# Designing a minibinder for a DAK2 domain-containing protein

Target, a DAK2 domain-containing protein from Erysipelothrix: MKLEQYELWIQEFNALIQDNEELLNHYDTMSGDGDHGTNIVQGSKAVLEMMERRPYSDHSQFMKQVGLTLLAKLEGACGPLYGAAFNTMALHTFDPSNVMFHTGYEAIAKRGQTPRDHPMLKVWQHFADSDVLEVAIPKKHKLEEQVITIANSADPGAFSSYLLFQAWLNVFGE

Starting binder: MPPTTRAERRAELIEKAARAARSLAFPLRNLRRLGGRPMTPQERDAAQFLRSLYRKLRRQIRAV

Folding the sequences together gives this model.
Amino acid sequence: MKLEQYELWIQEFNALIQDNEELLNHYDTMSGDGDHGTNIVQGSKAVLEMMERRPYSDHSQFMKQVGLTLLAKLEGACGPLYGAAFNTMALHTFDPSNVMFHTGYEAIAKRGQTPRDHPMLKVWQHFADSDVLEVAIPKKHKLEEQVITIANSADPGAFSSYLLFQAWLNVFGE
Amino acid sequence: MPPTTRAERRAELIEKAARAARSLAFPLRNLRRLGGRPMTPQERDAAQFLRSLYRKLRRQIRAV
Repeated sequence: MKLEQYELWIQEFNALIQDNEELLNHYDTMSGDGDHGTNIVQGSKAVLEMMERRPYSDHSQFMKQVGLTLLAKLEGACGPLYGAAFNTMALHTFDPSNVMFHTGYEAIAKRGQTPRDHPMLKVWQHFADSDVLEVAIPKKHKLEEQVITIANSADPGAFSSYLLFQAWLNVFGE
Repeated sequence: MPPTTRAERRAELIEKAARAARSLAFPLRNLRRLGGRPMTPQERDAAQFLRSLYRKLRRQIRAV
């Protein structure tokens, strides 16, 4: 069921964030407070607590609740960005996934006034770009290589975004 | 809050070490899939940080 896959996606994201909390904080010490991993783990735990109450009945309502929870509970610079992305994507959950992710990309760019060449937005762009997803597996493999290089660029928002999309691929790519 | 028993402290440290090892495996596994291209400076820093963290946690586990 689509709702169940969306729930598994967010659960997988939480697991990946927990595993990488210390690396996320390490990346954040270079340009921030050194607490990005701590903040996003706390935000994703708040999402899991929301899911226990189940204040939704389909995957669109689920995505809206995720966005609202992250906006309220994810502290630091990325809270407004992830909240805006999920709130906007919630309006597009019946669209192809690349179209939905494109709306998240645009929401992040607008909310943060983030330059389009910022590493975080480059990660979102690679997963929102529909022309690559239409091609054979070898081109998809090259896309992942470019994304891995950007995700490893020591930008905490790029790495956490990569983990979000890796979680998607772990659930939907099968 | 710190764990309340020696066994709880040891279990917490073991879990943190497992997380560090899984975090390190992400970049190394991906680089092997890409034919083992040379690491960027940022990738070397991440790997060195995670290896150092793992060794620190292993020392703390032995000291419990």

Every structure and binding outcome here is a computed prediction, and none comes from an experiment.

## The second helix at target H26

Is the starting binder improved by D45→L?

Prediction: It appears not; binding worsens sharply. D45, on the binder's second helix, forms a hydrogen bond with target H26. Leucine has no polar group to make that bond, and the variant cannot be placed reliably on the target. The polar pairing probably helps position this helix. The starting design remains the current lead.

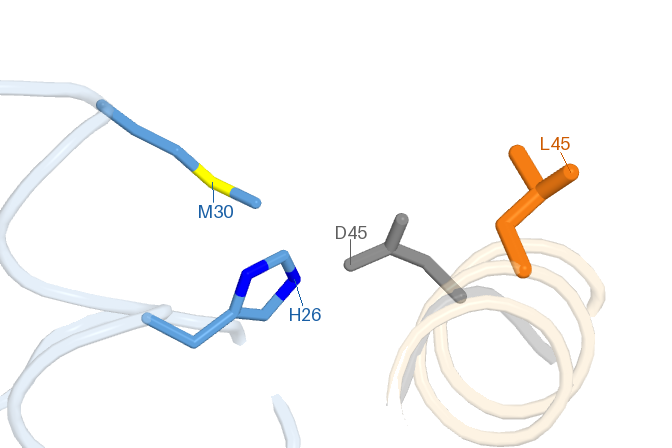
Binder D45→L beside target H26 and M30, with the variant overlaid on the earlier pose, the old side chain gray, the new one orange and target residues blue. Throughout, dashed lines are the polar contacts of just the one model drawn; the text follows the consensus of the predictions, so the two can differ.

## The first helix and the loop

What happens to binding with A20→V, R33→K and L34→V?

Prediction: Improvement. All three mutations lie on the binder's first helix. A20 has no stable contact, whereas V20 grazes target D19 and E22. R33 brushes target H141 and E144, and K33 brushes only H141. L34 rests against target E145, while the shorter V34 meets E144 and the hydrophobic I148.

Elsewhere, binder K16 gains a salt bridge to target E22 and binder R37 settles against target E145. Binder N30 loses its hydrogen bond to target Y162, and binder Q42 leaves target S153. The new charge pair and nonpolar contact may both help, but no single mutation can be credited. This variant becomes the current lead.

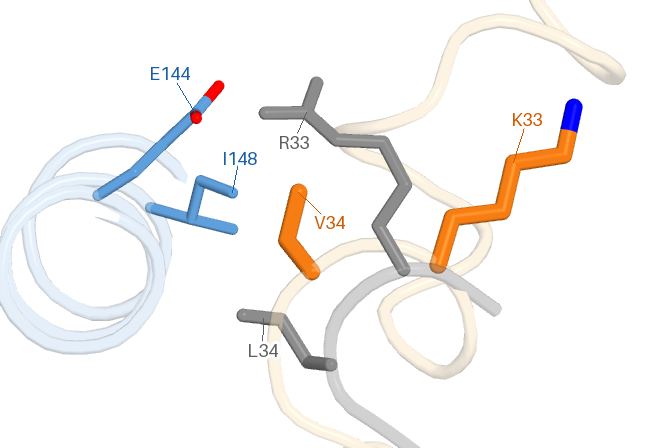
Binder L34→V and R33→K near target E144 and I148, with the old binder overlaid on the new pose.

Is binding to the target worse or better with R29→M and G35→Y?

Prediction: Much worse. Neither binder R29, on the first helix, nor G35, in the loop, has a lasting target contact, and the variant yields no dependable bound structure, so contacts do not explain the drop. Glycine allows backbone angles that tyrosine disfavors, which may matter where the helix ends. Methionine also removes a positive charge from a binder facing an acidic surface. Neither mutation is kept.

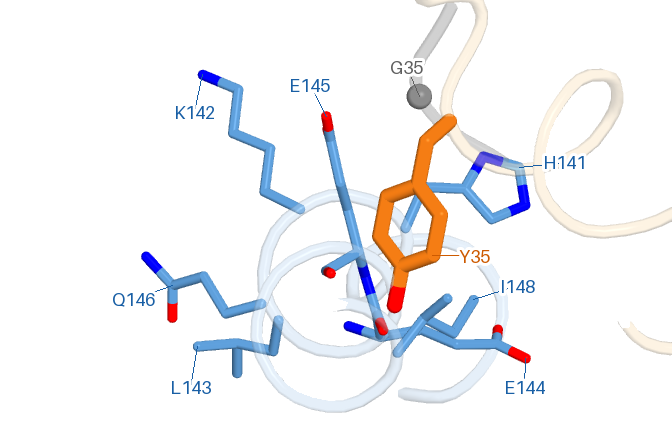
Binder G35→Y near target H141, E144, E145 and I148, with the variant overlaid on the earlier pose.

Does A25→R compromise binding relative to the current lead?

Prediction: No, it is an improvement. Binder A25, midway along the first helix, has no consistent contact, and arginine makes only a glancing one with target L16. The binder shifts its position, however. Its R29 forms a salt bridge with target E144, and its F26 gains contact with target N20 and a backbone hydrogen bond with target N152. In exchange, F26 leaves target Q166, and binder R37 loses its contact and salt bridge with target E145.

The benefit seems to be indirect, arising from how the helix sits. R25 is carried into the new lead.

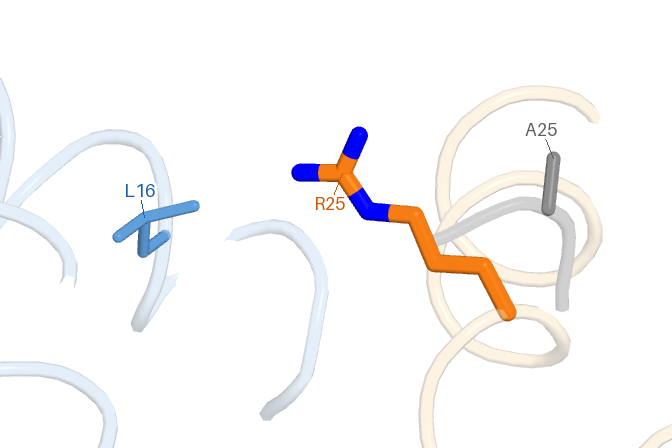
Binder A25→R beside target L16.

## Around target D19, N20 and E22

Could K16→R, V20→L and R22→E weaken the interaction with the target?

Prediction: Yes, they likely weaken it greatly. On the binder's first helix, K16 forms a salt bridge with target E22, R22 forms one with target D19, and V20 lies lightly against D19. The variant has no reliable placement.

Arginine at 16 preserves the charge and leucine at 20 adds a little bulk, but glutamate at 22 puts a negative charge opposite an aspartate. That reversal is the likeliest cause, though it is not tested alone. The current lead stands.

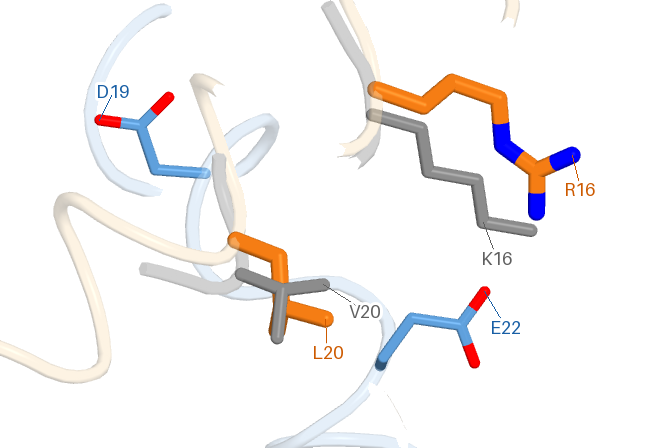
Binder K16→R and V20→L near target D19 and E22, with the variant overlaid on the earlier pose.

Is the current lead improved by S23→T?

Prediction: It appears not; binding falls steeply. Binder S23, on the first helix, sits against target N20 and hydrogen-bonds to it. Threonine preserves both interactions and adds a hydrogen bond to the backbone of target D19. Binder V34 and F49 also gain contacts with target E145 and L23, respectively.

Yet the contacts that arrived with R25 disappear: binder F26 with target N20 and N152, and binder R29 with target E144. Threonine's extra methyl group may nudge the helix out of position, so an added hydrogen bond is no guarantee of progress. Serine stays.

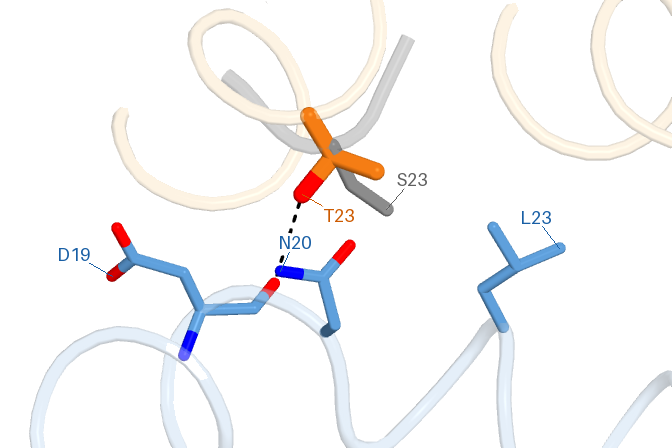
Binder S23→T among target D19, N20 and L23.

## The face of the second helix

How does binding respond to Q42→A, D45→E and F49→R?

Prediction: Decline, and a large one. On the binder's second helix, Q42 lies against target S153, D45 hydrogen-bonds to target H26, and F49 covers target E22 and H26. With the mutations, no trustworthy complex emerges.

Alanine shortens the reach at 42, glutamate moves the acid group farther out, and arginine replaces a flat ring with a flexible, charged chain. Any of these could upset the fit, and their effects cannot be separated. All are discarded.

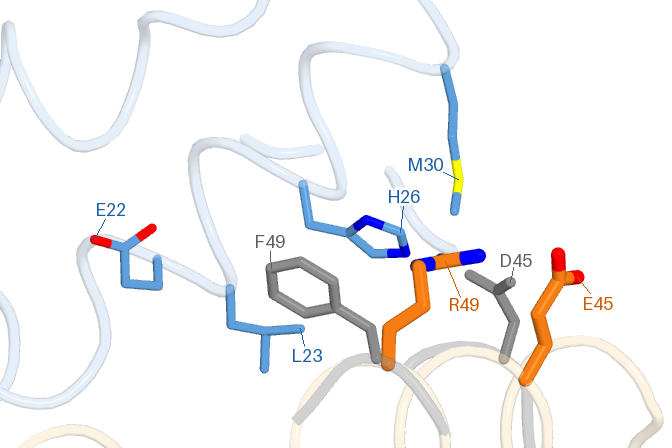
Binder F49→R and D45→E near target E22, L23, H26 and M30, with the variant overlaid on the earlier pose.

## The middle and end of the first helix

Is binding worse or better with R25→K?

Prediction: Worse. Lysine keeps the positive charge but loses binder R25's faint contact with target L16. Binder N30 gains contact with target I148, and binder V34 with E145 and I148. Once again, though, binder F26 loses target N20 and N152, and the salt bridge from binder R29 to target E144 breaks.

Both alanine and lysine fare worse than arginine here, which suggests that its length or broad guanidinium group matters beyond charge alone. R25 is retained.

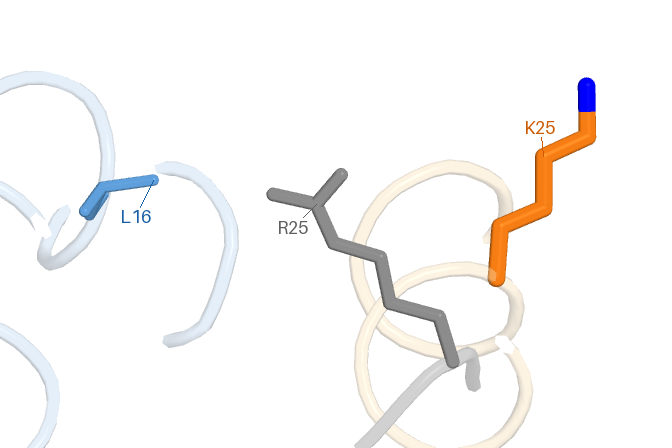
Binder R25→K beside target L16.

Do P27→F and K33→R compromise binding relative to the current lead?

Prediction: No, they improve it. Binder P27 skims target L23 and N152, and phenylalanine does the same while just reaching target Y27. Binder K33, by now in a salt bridge with target E145, gives way to the original arginine, which lies against target I148.

Binder N30 also gains I148. Binder F26 picks up target L16 and Q166 while losing N20, F159 and the backbone bond with N152, so those contacts are evidently dispensable. Removing a proline may make the helix more regular, and closer cover of I148 may help, but neither mutation is isolated. Both enter the new lead.

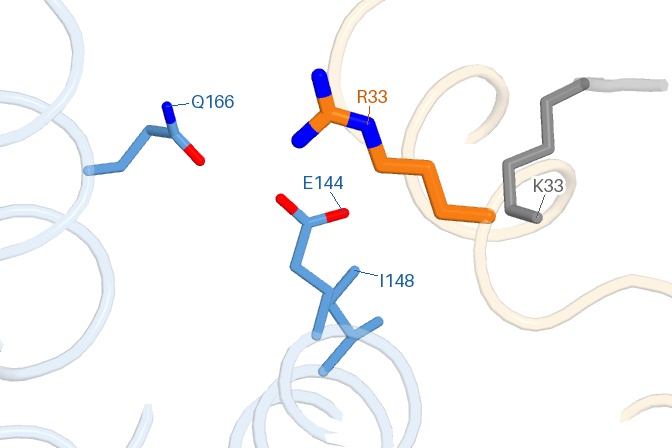
Binder K33→R near target E144, I148 and Q166, with the old binder overlaid on the new pose.

## The aromatic contacts

Could F49→T weaken the interaction with the target?

Prediction: Yes, it likely does. The ring of binder F49 spans target E22, L23 and H26. Threonine touches H26 and hydrogen-bonds to it, but no longer reaches the other residues. A small polar side chain apparently cannot replace that broad cover, particularly over the hydrophobic L23. F49 stays.

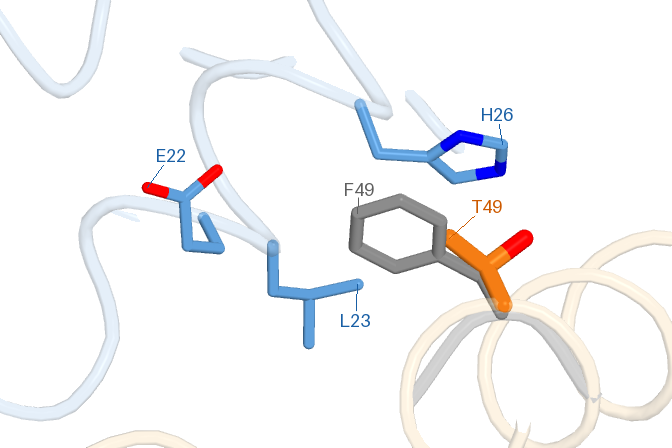
Binder F49→T facing target E22, L23 and H26.

Is the current lead improved by F26→W?

Prediction: It appears not; binding is about the same. Binder F26 nestles among target L16, Y162, L163 and Q166, a largely hydrophobic patch. Tryptophan keeps these neighbors and adds target F159, while binder F27 draws closer to target N152. The site seems to have room for a larger ring without rewarding it, and the lead is unchanged.

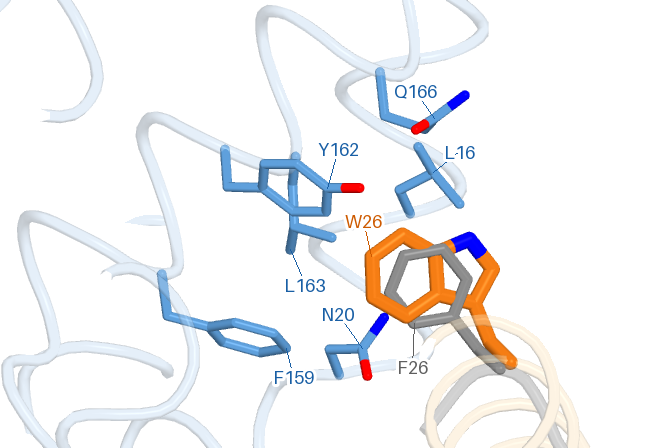
Binder F26→W among target L16, N20, F159, Y162, L163 and Q166.

What is the effect on binding of F26→L, V34→L and R58→A?

Prediction: Negligible. Binder L26 only grazes target N20, Y162 and L163, a looser fit than phenylalanine's. Binder L34 meets target E145 and I148 just as valine does, and position 58, on the second helix, has no stable contact with either side chain.

The contacts do not explain why the looser fit costs so little. Position 26 may accept a range of hydrophobic residues, or the other mutations may compensate. None is adopted.

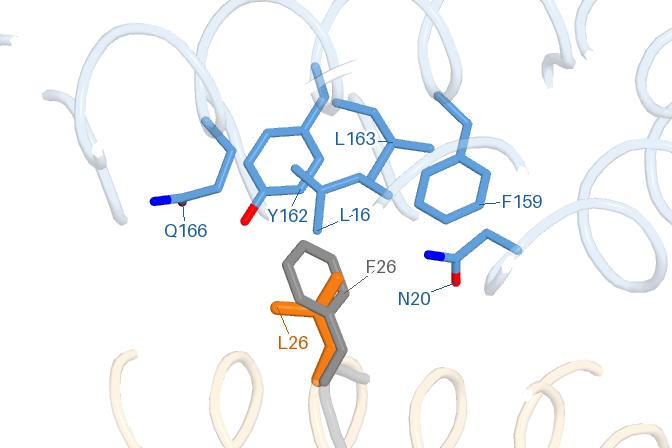
Binder F26→L among target L16, N20, F159, Y162, L163 and Q166.

## Around target I148 to A154

Is binding worse or better with Q42→E?

Prediction: Neither; it is essentially unchanged. Binder Q42 touches A154 in a target loop. The similarly shaped glutamate touches both S153 and A154, and binder F26 regains target F159. The new charge forms no salt bridge, which may explain why it matters little. The lead keeps Q42.

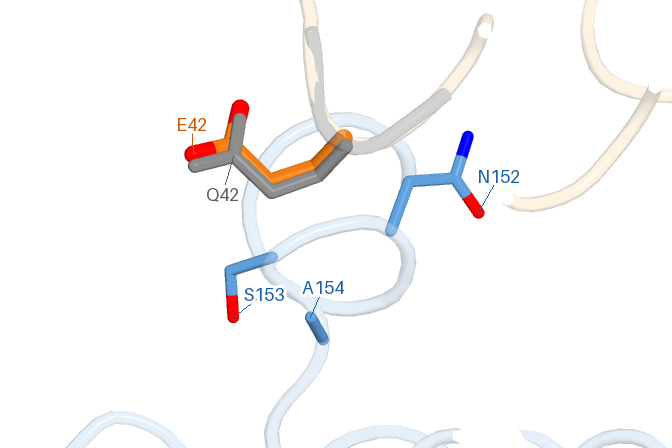
Binder Q42→E next to target N152, S153 and A154.

Do K16→L, R33→N and E43→F compromise binding relative to the current lead?

Prediction: Yes, severely. Binder L16 cannot make lysine's salt bridge and only brushes target E22. The short N33 loses arginine's contact with target I148. On the second helix, F43 gives up glutamate's hydrogen bond to target N152 and hardly meets that residue.

Binder F27 gains firmer contact with target L23, apparently too little to compensate. Each mutation removes an interaction, so the blame cannot be assigned to one. The lead stands.

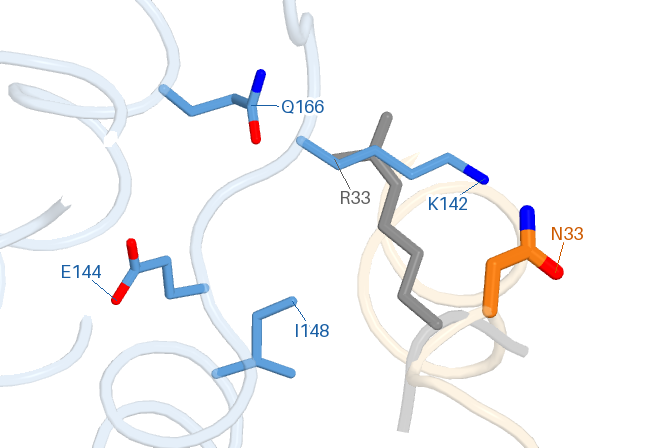
Binder R33→N near target K142, E144, I148 and Q166.

Could F27→L and L31→I weaken the interaction with the target?

Prediction: Unlikely; it should stay similar. Binder F27 has only light contacts with target L23, Y27 and N152, and leucine retains just the last. At binder position 31, leucine and isoleucine both skim N152. Binder F26 gains target F159.

These first-helix positions seem peripheral enough to tolerate hydrophobic swaps. The result also hints that any earlier benefit of replacing P27 does not require an aromatic ring. The lead keeps F27 and L31.

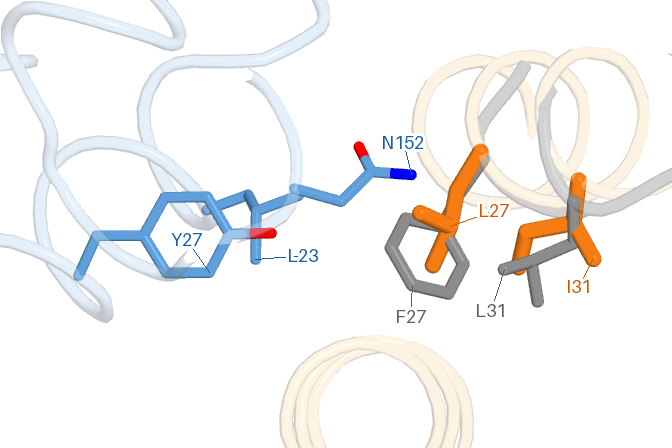
Binder F27→L and L31→I near target L23, Y27 and N152.

Is the current lead improved by V34→S, Q42→I and L50→F?

Prediction: It appears not; binding drops heavily. Binder S34 keeps only a trace of valine's contact with target E145 and I148. Binder I42 moves from target A154 to Y27 and S153, and binder F50, on the second helix, meets target L23 as leucine does. Binder R33 gains target H141, while binder F26 loses target L16.

Reduced hydrophobic cover at 34 is a plausible cause, as is a poorer fit of the new shapes at 42 and 50. None of the mutations is kept.

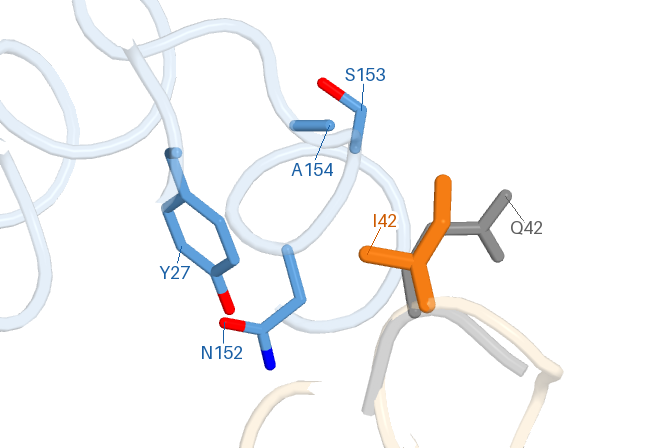
Binder Q42→I among target Y27, N152, S153 and A154.

## Around target Q18 and D19

What becomes of binding with R19→I and R22→F?

Prediction: Decline, by a wide margin. On the binder's first helix, R19 lies along target Q18 and D19, and R22 forms a salt bridge with D19. The mutations put uncharged, hydrophobic side chains opposite this polar patch, and no convincing bound arrangement is found. Both variants that replace R22 fare badly, consistent with an important salt bridge, although each carries other mutations. The lead is unchanged.

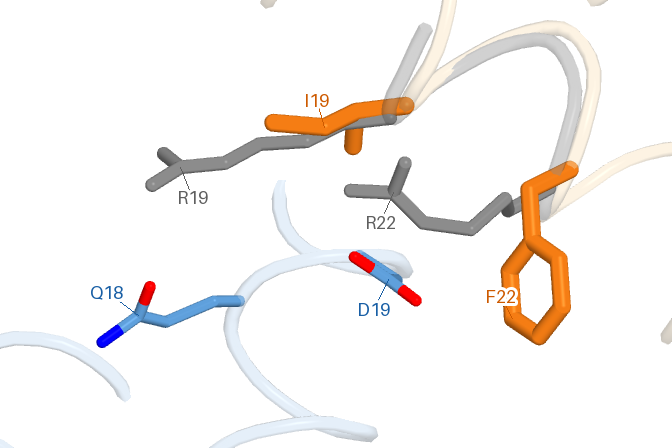
Binder R19→I and R22→F near target Q18 and D19, with the variant overlaid on the earlier pose.

## What this target wants from a binder

The best design overall carries A20→V, A25→R, P27→F and L34→V, with position 33 back at its original arginine. It is predicted to bind far better than the starting design, through a confidently modelled interface.

Final binder: MPPTTRAERRAELIEKAARVARSLRFFLRNLRRVGGRPMTPQERDAAQFLRSLYRKLRRQIRAV

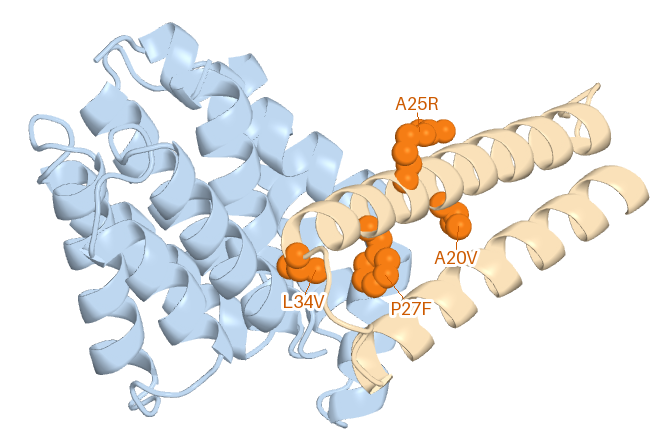
The whole final complex, with the target pale blue, the binder pale orange and side chains that differ from the start shown as orange spheres.

The predictions favor positive charge on the binder's first helix opposite the target's acidic patch: K16 at target E22, and R19 and R22 at target D19. They prefer arginine to alanine or lysine at binder position 25, despite its minimal direct contact.

They also favor well-matched polar partners, with binder S23 at target N20, D45 at target H26 and E43 at target N152. Binder N30 and R37 add hydrogen bonds to target Y162 and T149, though neither is tested by mutation.

For nonpolar contact, the predictions favor a broad side chain such as phenylalanine at binder position 49, beside L50 over target L23. Valine or leucine at binder position 34 joins R33 against target I148. Binder position 26 faces the patch around target Y162 and L163 and accepts phenylalanine, tryptophan and possibly leucine. Binder positions 27 and 31 tolerate the hydrophobic swaps tried, and 42 takes glutamine or glutamate.

The clearest mutations to avoid in the binder, each predicted to weaken binding on its own, are D45→L, S23→T, R25→K and F49→T. Combined mutations also argue, less directly, against removing the positive charges facing target D19 and E22, making position 43 hydrophobic, shrinking position 34 to serine, or changing R29 and the loop's G35 together.